# Mutating a minibinder against POP5

The target is ribonuclease P/MRP protein subunit POP5 from Taphrinales.

Target sequence: MVRLKNRYILFEVLHPSTEVLSISQRQLVDMLRDEVALNFGKHGSGLLASSLHLKYYSSMTGRGILQADRAHYRLAWAALTYLKLPGQHRVSNEAIGPVIKVLGISGTIRKAEERLISVDQHQLFIQG

Starting binder: SIIIKLVLEIAEVAKEQKSPDLEEAAEEFLEKMLKSDDSDDYKEIFIKFAIKILKDPDGSPAHKVEVIKQLIELFIDQ

Folding the sequences together gives this model.
């Protein structure tokens, strides 16, 4: 019996103050799978794309947890950080719009959830 | 051989961005990535990806720096 090993990527979508990104969890996963296939071809083809699962995403906080195969999670991480989200545009030489930042990597979903809770609690204290 | 060509290409592309912070980030990325124990094929994938980021006409230098910094973290021991 072979057990698959996964990594859990905690990430945050950082918005400009006036824009709200309204995409579903399914849309986000589809966009991510397309980005992996586009950028990593043979190395990121069906196996990596089929192993990607968005375990959690809240449009309220912009935070989520992405499951990826242990062997290829760095490709998922790279694709996630470069993902082109709706609402991005340029003003002068600055791109304006949402960006994704990876907050941490965990070996279990429980560790990822604990870290998410910690980040949410810290943000609440700072925001007041 | 292919890695050497890609290293030269990314250095030239980073210089063309006319952003010292981006050049520094790209140099650090290459240093960490080349020192990693990953296969040459795996390294090629990430160098090509970094070049694509640097060449993106829609990206700002500040955003590109942030993305490259996250790529550097992929090659730091965890």
């Amino acid at each position: 019996m072979v057990r698959l090993k996964n990594r859990y990527i905690l990430f945050e979508v950082l918005h400009p103050s006036t824009e709200v990104l309204s995409i579903s969890q399914r849309q986000l996963v589809d966009m991510l799978r397309d980005e992996v296939a586009l950028n990593f071809g043979k190395h990121g083809s069906g196996l990596l794309a089929s192993s990607l699962h968005l375990k959690y995403y809240s449009s309220m906080t912009g935070r989520g947890i992405l499951q990826a195969d242990r062997a290829h999670y760095r490709l998922a991480w790279a694709a996630l950080t470069y993902l082109k989200l709706p609402g991005q545009h340029r003003v002068s030489n600055e791109a304006i719009g949402p960006v994704i930042k990876v907050l941490g990597i965990s070996g279990t979903i429980r560790k990822a959830e604990e870290r998410l809770i910690s980040v949410d609690q810290h943000q609440l204290f700072i925001q007041g | 051989s292919i890695i050497i060509k890609l290293v030269l290409e990314i250095a030239e592309v980073a210089k063309e961005q006319k952003s010292p912070d981006l050049e520094e980030a790209a140099e650090e990325f290459l240093e960490k990535m080349l020192k990693s124990d990953d296969s040459d094929d795996y390294k090629e994938i990430f160098i090509k990806f970094a070049i694509k980021i640097l060449k993106d006409p829609d990206g700002s230098p500040a955003h590109k720096v942030e993305v490259i910094k996250q790529l550097i973290e992929l090659f730091i021991d965890q």

All structures and outcomes here are computed predictions, and none has been confirmed by experiment.

## Along the binder's fourth helix

The first variant changes the binder's glutamate 66 to glutamine, leucine 74 to methionine and aspartate 77 to histidine. Glu66 grazes the target's Lys101, Leu74 rests on its Arg74 and Trp77, and Asp77 has no stable partner. This variant is predicted to bind more tightly than the start and becomes the running best. Gln66 hydrogen-bonds to the target's Ile100 backbone, Met74 also reaches the target's Ala78, and His77 stays free. The new bond may help, but the three effects cannot be separated.

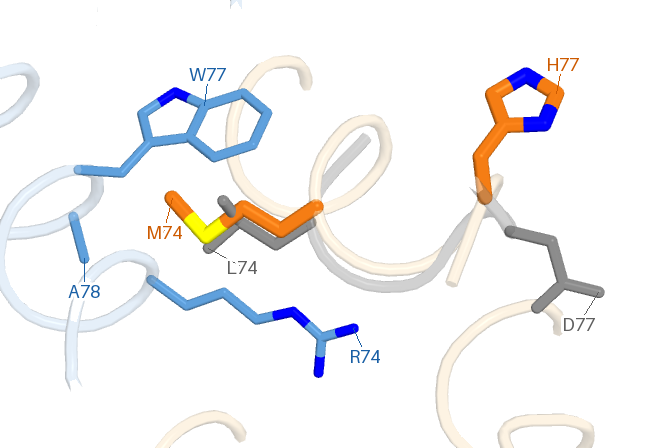
Leucine 74 to methionine and aspartate 77 to histidine by the target's Arg74, Trp77 and Ala78, with old side chains gray, new ones orange and target residues blue. Throughout, dashed lines are the polar contacts of just the one model drawn; some don't hold up in repeat predictions, and the text doesn't count them.

Next come isoleucine 53 to valine, in the third helix against the target's Tyr82, and methionine 74 to leucine. Grafting both onto the running best leaves its predicted grip about the same, and neither is kept. Val53 still meets Tyr82, while Leu74 gives up the target's Ala78. Either both swaps are mild or they offset each other.

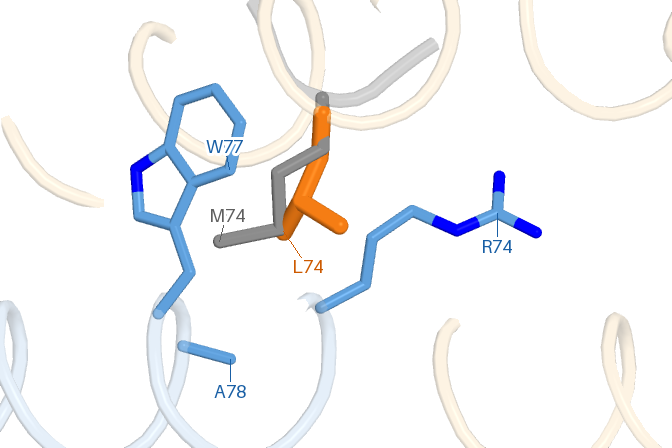
Methionine 74 to leucine, with the target's Arg74, Trp77 and Ala78.

Glutamine 70 to asparagine alters a binder residue that lies on the target's Thr81 and hydrogen-bonds to its Trp77 and Val102 backbone. The mutation reduces predicted binding and is dropped. Asn70 keeps Thr81 but loses both bonds, probably because its amide falls one methylene short.

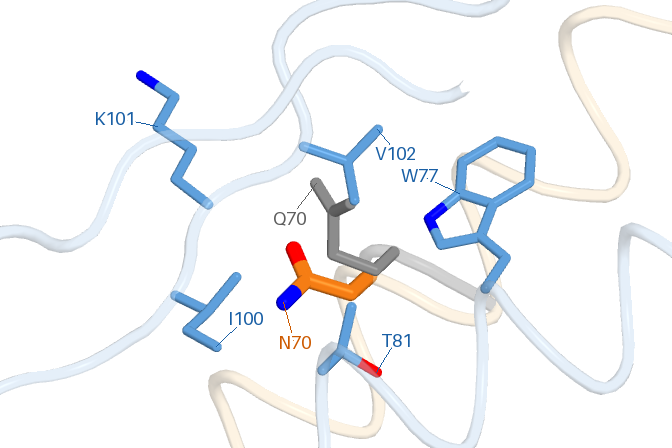
Glutamine 70 to asparagine, with the target's Trp77, Thr81 and Val102.

Valine 67 to tyrosine, methionine 74 to phenylalanine and phenylalanine 75 to tyrosine arrive together. Val67 touches the target's Tyr82, Met74 its Arg74, Trp77 and Ala78, and Phe75 its Arg74. Predicted binding is weaker than for the running best, which stands. Both tyrosines make hydrogen bonds involving backbone, but the binder shifts, and its Lys52 and Asp56 lose their bonds to the target's Asn39, Tyr82 and Lys84. The added bulk may be more than the original pose can accommodate.

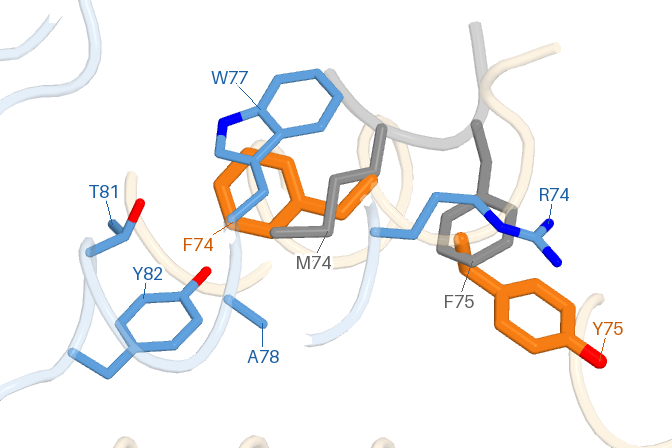
Methionine 74 to phenylalanine and phenylalanine 75 to tyrosine, with the target's Arg74, Trp77, Ala78, Thr81 and Tyr82.

## The third helix and its surroundings

Phenylalanine 49 to leucine replaces a binder ring nestled among the target's Asn39, Phe40, Ala78 and Tyr82. This is predicted to be highly detrimental to binding and is discarded. The variant cannot be placed reliably on the target, so there are no new contacts to read. Leucine presumably lacks the size and flat face to fill this partly aromatic site.

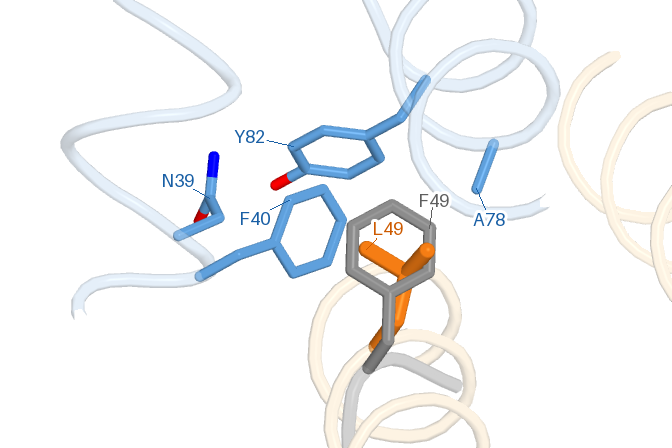
Phenylalanine 49 to leucine, with the target's Asn39, Phe40, Ala78 and Tyr82.

Another variant combines isoleucine 45 to proline with phenylalanine 75 to leucine. Ile45 sits against the target's Phe40 and His43, and Phe75 against its Arg74. The variant is expected to bind less tightly than the running best and is set aside. Pro45 retains only Phe40, and Leu75 just brushes Arg74. Thinner packing could be responsible, as could proline's tendency to disturb a helix.

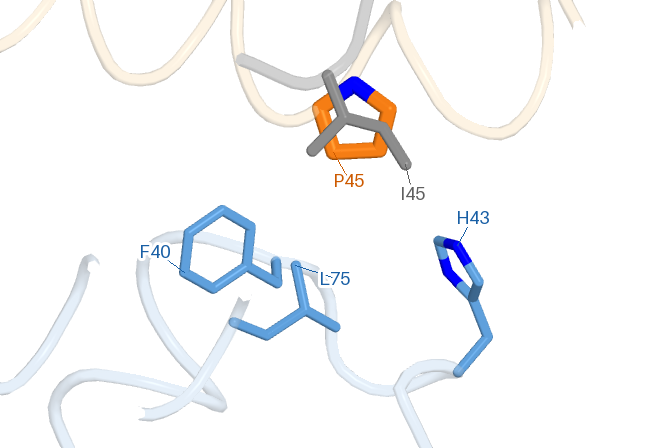
Isoleucine 45 to proline, with the target's Phe40, His43 and Leu75.

Aspartate 38 to glutamate lengthens a binder loop residue salt-bridged to the target's Arg74, while glutamine 70 to arginine replaces the partner of its Trp77 and Val102. Together they greatly loosen the predicted grip, and neither is retained. No dependable pose emerges. Arginine's long, charged side chain may fit poorly where the amide bonded, though Glu38 could share the blame.

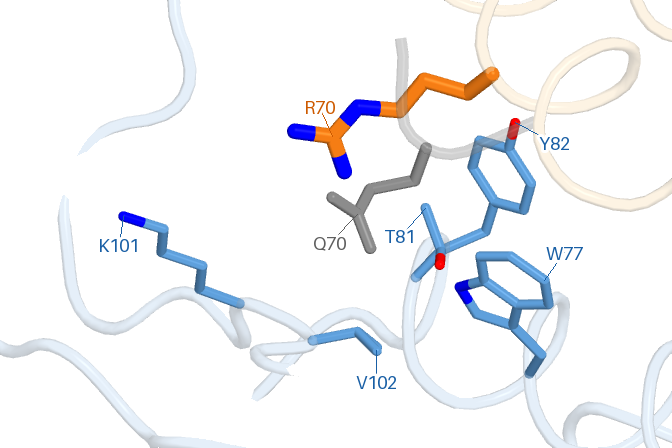
Glutamine 70 to arginine, with the target's Trp77, Thr81, Tyr82, Lys101 and Val102.

Glutamine 70 to isoleucine puts a hydrocarbon at that same hydrogen-bonding position. It lowers predicted binding, so glutamine stays. Ile70 leans on the target's Trp77 and Thr81 but can form neither bond. Taken with asparagine, this suggests the site needs both polarity and the right reach.

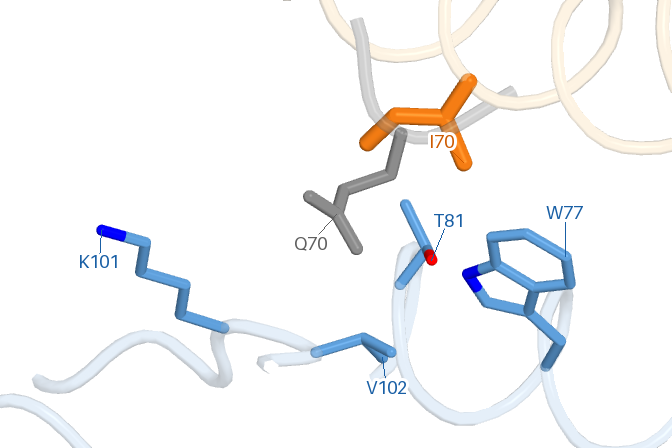
Glutamine 70 to isoleucine, with the target's Trp77, Thr81, Lys101 and Val102.

Proline 61 to alanine, early in the binder's fourth helix, changes a residue that only skims the target's Glu94. Predicted binding is about equal to that of the running best, and the mutation is not adopted. Ala61 has no lasting contact, so there was probably little here to lose.

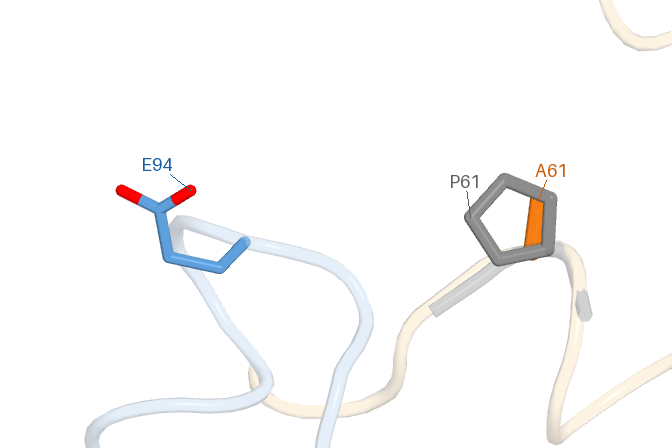
Proline 61 to alanine, with the target's Glu94.

Isoleucine 45 to valine trims the binder side chain lying on the target's Phe40 and His43. It is predicted to be roughly neutral, and Ile45 remains. Valine keeps both contacts, so the extra carbon seems dispensable.

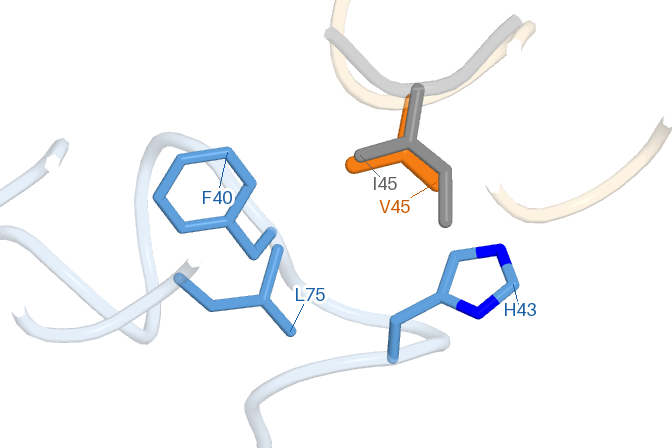
Isoleucine 45 to valine, with the target's Phe40, His43 and Leu75.

## Around the target's Arg74, Trp77 and Tyr82

Phenylalanine 75 to tyrosine is now paired with histidine 77 to tryptophan. Phe75 lies on the target's Arg74, and His77 has no regular partner. The variant is predicted to bind more tightly and takes over as the running best. Tyr75 hardly meets Arg74, but the binder's new Trp77 settles against the target's own Trp77 and Ile105. The broad indole covering more surface is the likelier explanation, although this pair does not isolate it.

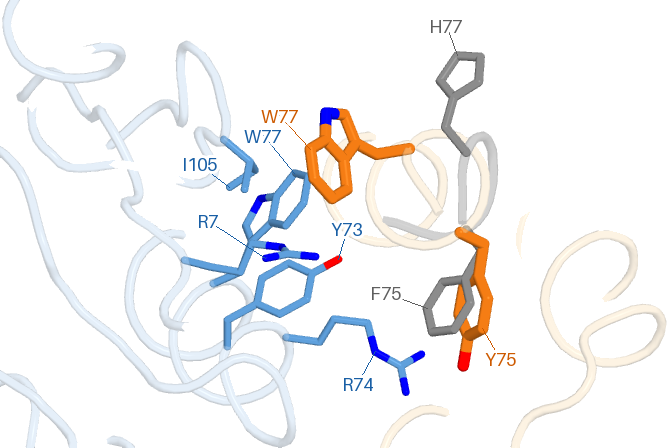
Histidine 77 to tryptophan and phenylalanine 75 to tyrosine, with the target's Tyr73, Arg74, Trp77 and Ile105.

Aspartate 56 to glutamate extends a binder loop residue that rests on and hydrogen-bonds to the target's Tyr82 and forms a salt bridge with its Lys84. The predicted grip loosens sharply, so aspartate is retained. Glu56 preserves both polar links but not the packing, and farther off the binder's Gln70 loses its bond to the target's Val102 backbone. The longer side chain may nudge the binder out of register, though the contacts hardly account for so large a drop.

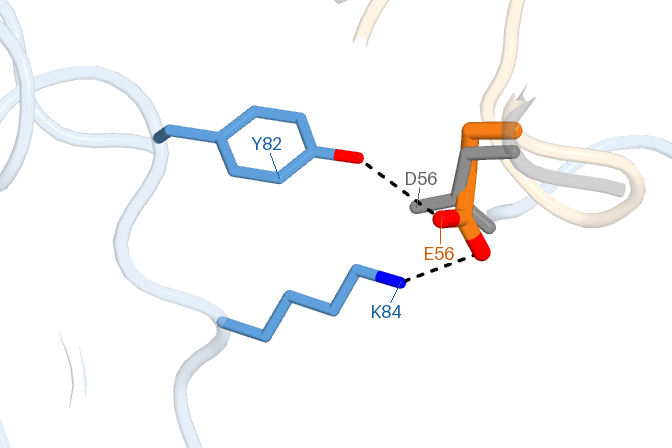
Aspartate 56 to glutamate, with the target's Tyr82 and Lys84.

The next variant carries phenylalanine 46 to tyrosine, glutamine 70 to arginine and tyrosine 75 to valine. Phe46 covers the target's Arg74 and Leu75, Gln70 bonds to its Trp77 and Val102, and Tyr75 grazes its Arg74. Together they cut predicted binding severely and are discarded. No trustworthy pose results. Arg70 is suspect, having appeared in an earlier collapse, but neither variant tests it alone.

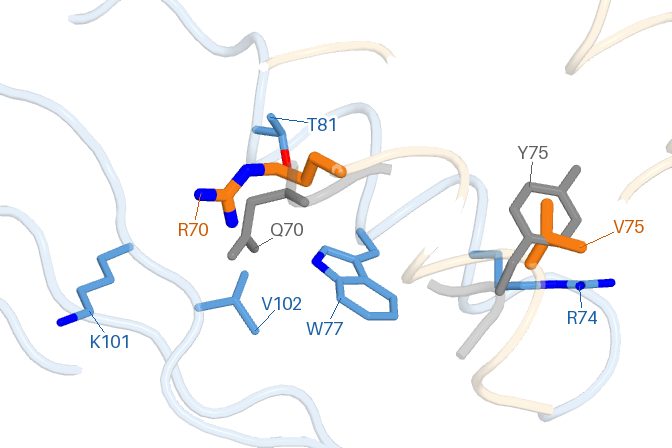
Glutamine 70 to arginine and tyrosine 75 to valine, with the target's Arg74, Trp77, Thr81 and Val102.

Methionine 74 to glutamine changes the binder residue resting on the target's Arg74 and Trp77. Predicted binding is stronger than for the running best, and the mutation is carried forward. Gln74 keeps that packing and hydrogen-bonds to both the side chain and backbone of the target's Arg74, to which the binder's Tyr75 now bonds too. An amide of similar length apparently satisfies polar groups that leucine, methionine and phenylalanine could not.

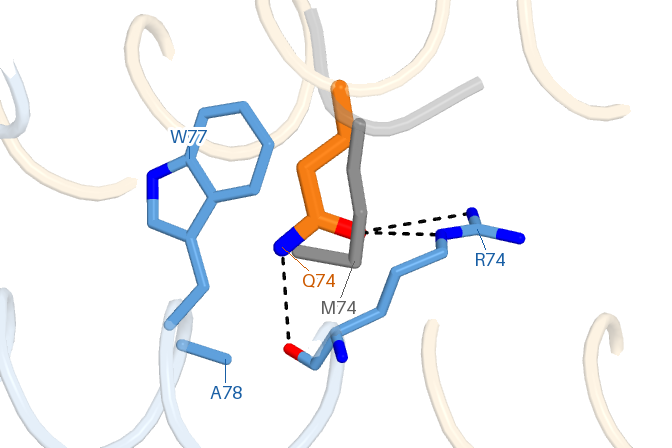
Methionine 74 to glutamine, with the target's Arg74, Trp77 and Ala78.

Tryptophan 77 to histidine shrinks a binder ring that by now spans the target's Trp77, Val102, Leu103 and Gly104. This is predicted to be very damaging, and tryptophan stays. The variant has no credible pose, which suggests the larger ring matters. Earlier designs did dock with His77, so the severity probably depends on the changes since made at binder positions 74 and 75.

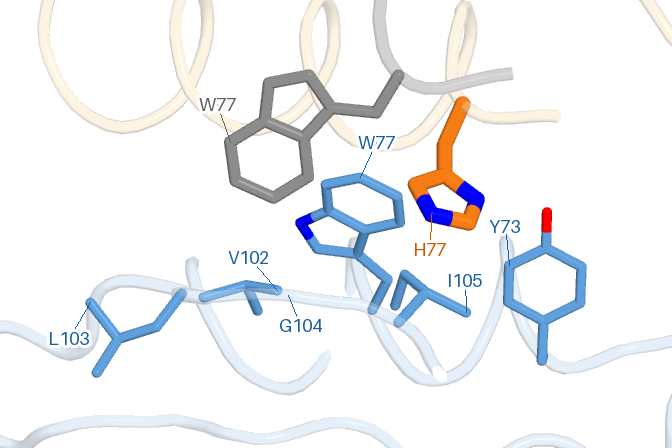
Tryptophan 77 to histidine, laid onto the earlier design's pose, with the target's Trp77, Val102, Leu103 and Gly104.

Isoleucine 53 to valine returns, this time alone, at the binder's contact with the target's Tyr82. This variant is predicted to bind more tightly and becomes the running best. Val53 still touches Tyr82, and the binder's Trp77 loses the target's Leu103, so the contacts do not explain the gain. The earlier neutral result came with Leu74 and a different background.

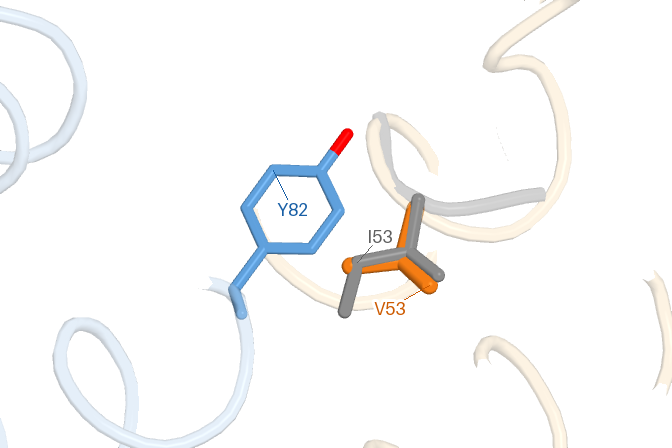
Isoleucine 53 to valine, with the target's Tyr82.

Isoleucine 45 to asparagine, glutamine 70 to asparagine and glutamine 74 to methionine are then combined. Ile45 lies on the target's Phe40 and His43, Gln70 bonds to its Trp77 and Val102, and Gln74 to its Arg74. Grafting these on weakens the predicted grip drastically, and the running best stands. No reliable pose is found. Asn70 and Met74 each trailed glutamine in single comparisons, and a polar residue against Phe40 may add to the cost.

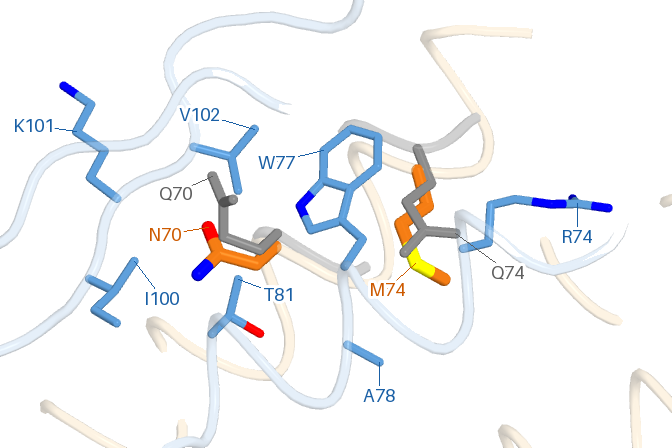
Glutamine 70 to asparagine and glutamine 74 to methionine, with the target's Arg74, Trp77, Thr81 and Val102.

## What POP5 wants from a binder

The best design overall carries Val53, Gln66, Gln74, Tyr75 and Trp77. It has a confidently modelled interface and is predicted to bind far better than the start.

Final binder: SIIIKLVLEIAEVAKEQKSPDLEEAAEEFLEKMLKSDDSDDYKEIFIKFAIKVLKDPDGSPAHKVQVIKQLIEQYIWQ

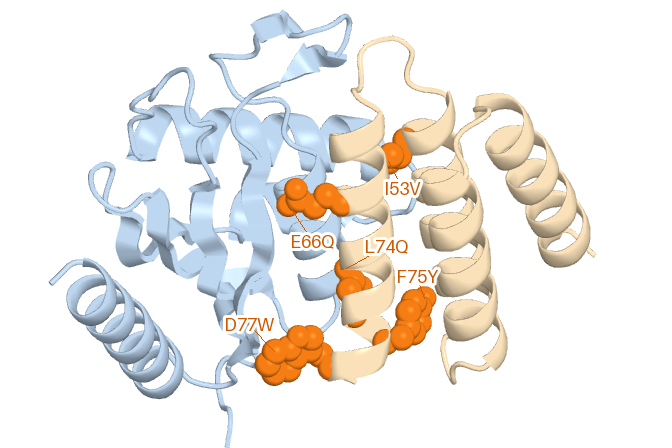
The final complex, with the target pale blue, the binder pale orange and side chains that differ from the start as orange spheres.

The predictions favor large aromatics at two binder positions: phenylalanine at 49, by the target's Phe40 and Tyr82, and tryptophan at 77, against the target's Trp77 and neighbouring strand. They favor modest branched hydrophobes at binder positions 45 and 53, with isoleucine or valine at the first and, in the final background, valine at the second.

The favored polar contacts depend on reach. The binder's Gln70 bridges the target's Trp77 and Val102 backbone, its Gln74 engages the target's Arg74, and its Asp56 holds the target's Tyr82 and Lys84. The binder's Asp38, Phe46, Gln66 and Tyr75 also make contacts but were never tested singly, and its position 61 seems to matter little.

The predictions argue against shrinking the binder's rings at 49 and 77, lengthening its Asp56 or replacing its Gln70. More tentatively, since these appeared only in combinations, they disfavor proline or asparagine at 45 and crowding positions 67 and 74 with aromatics.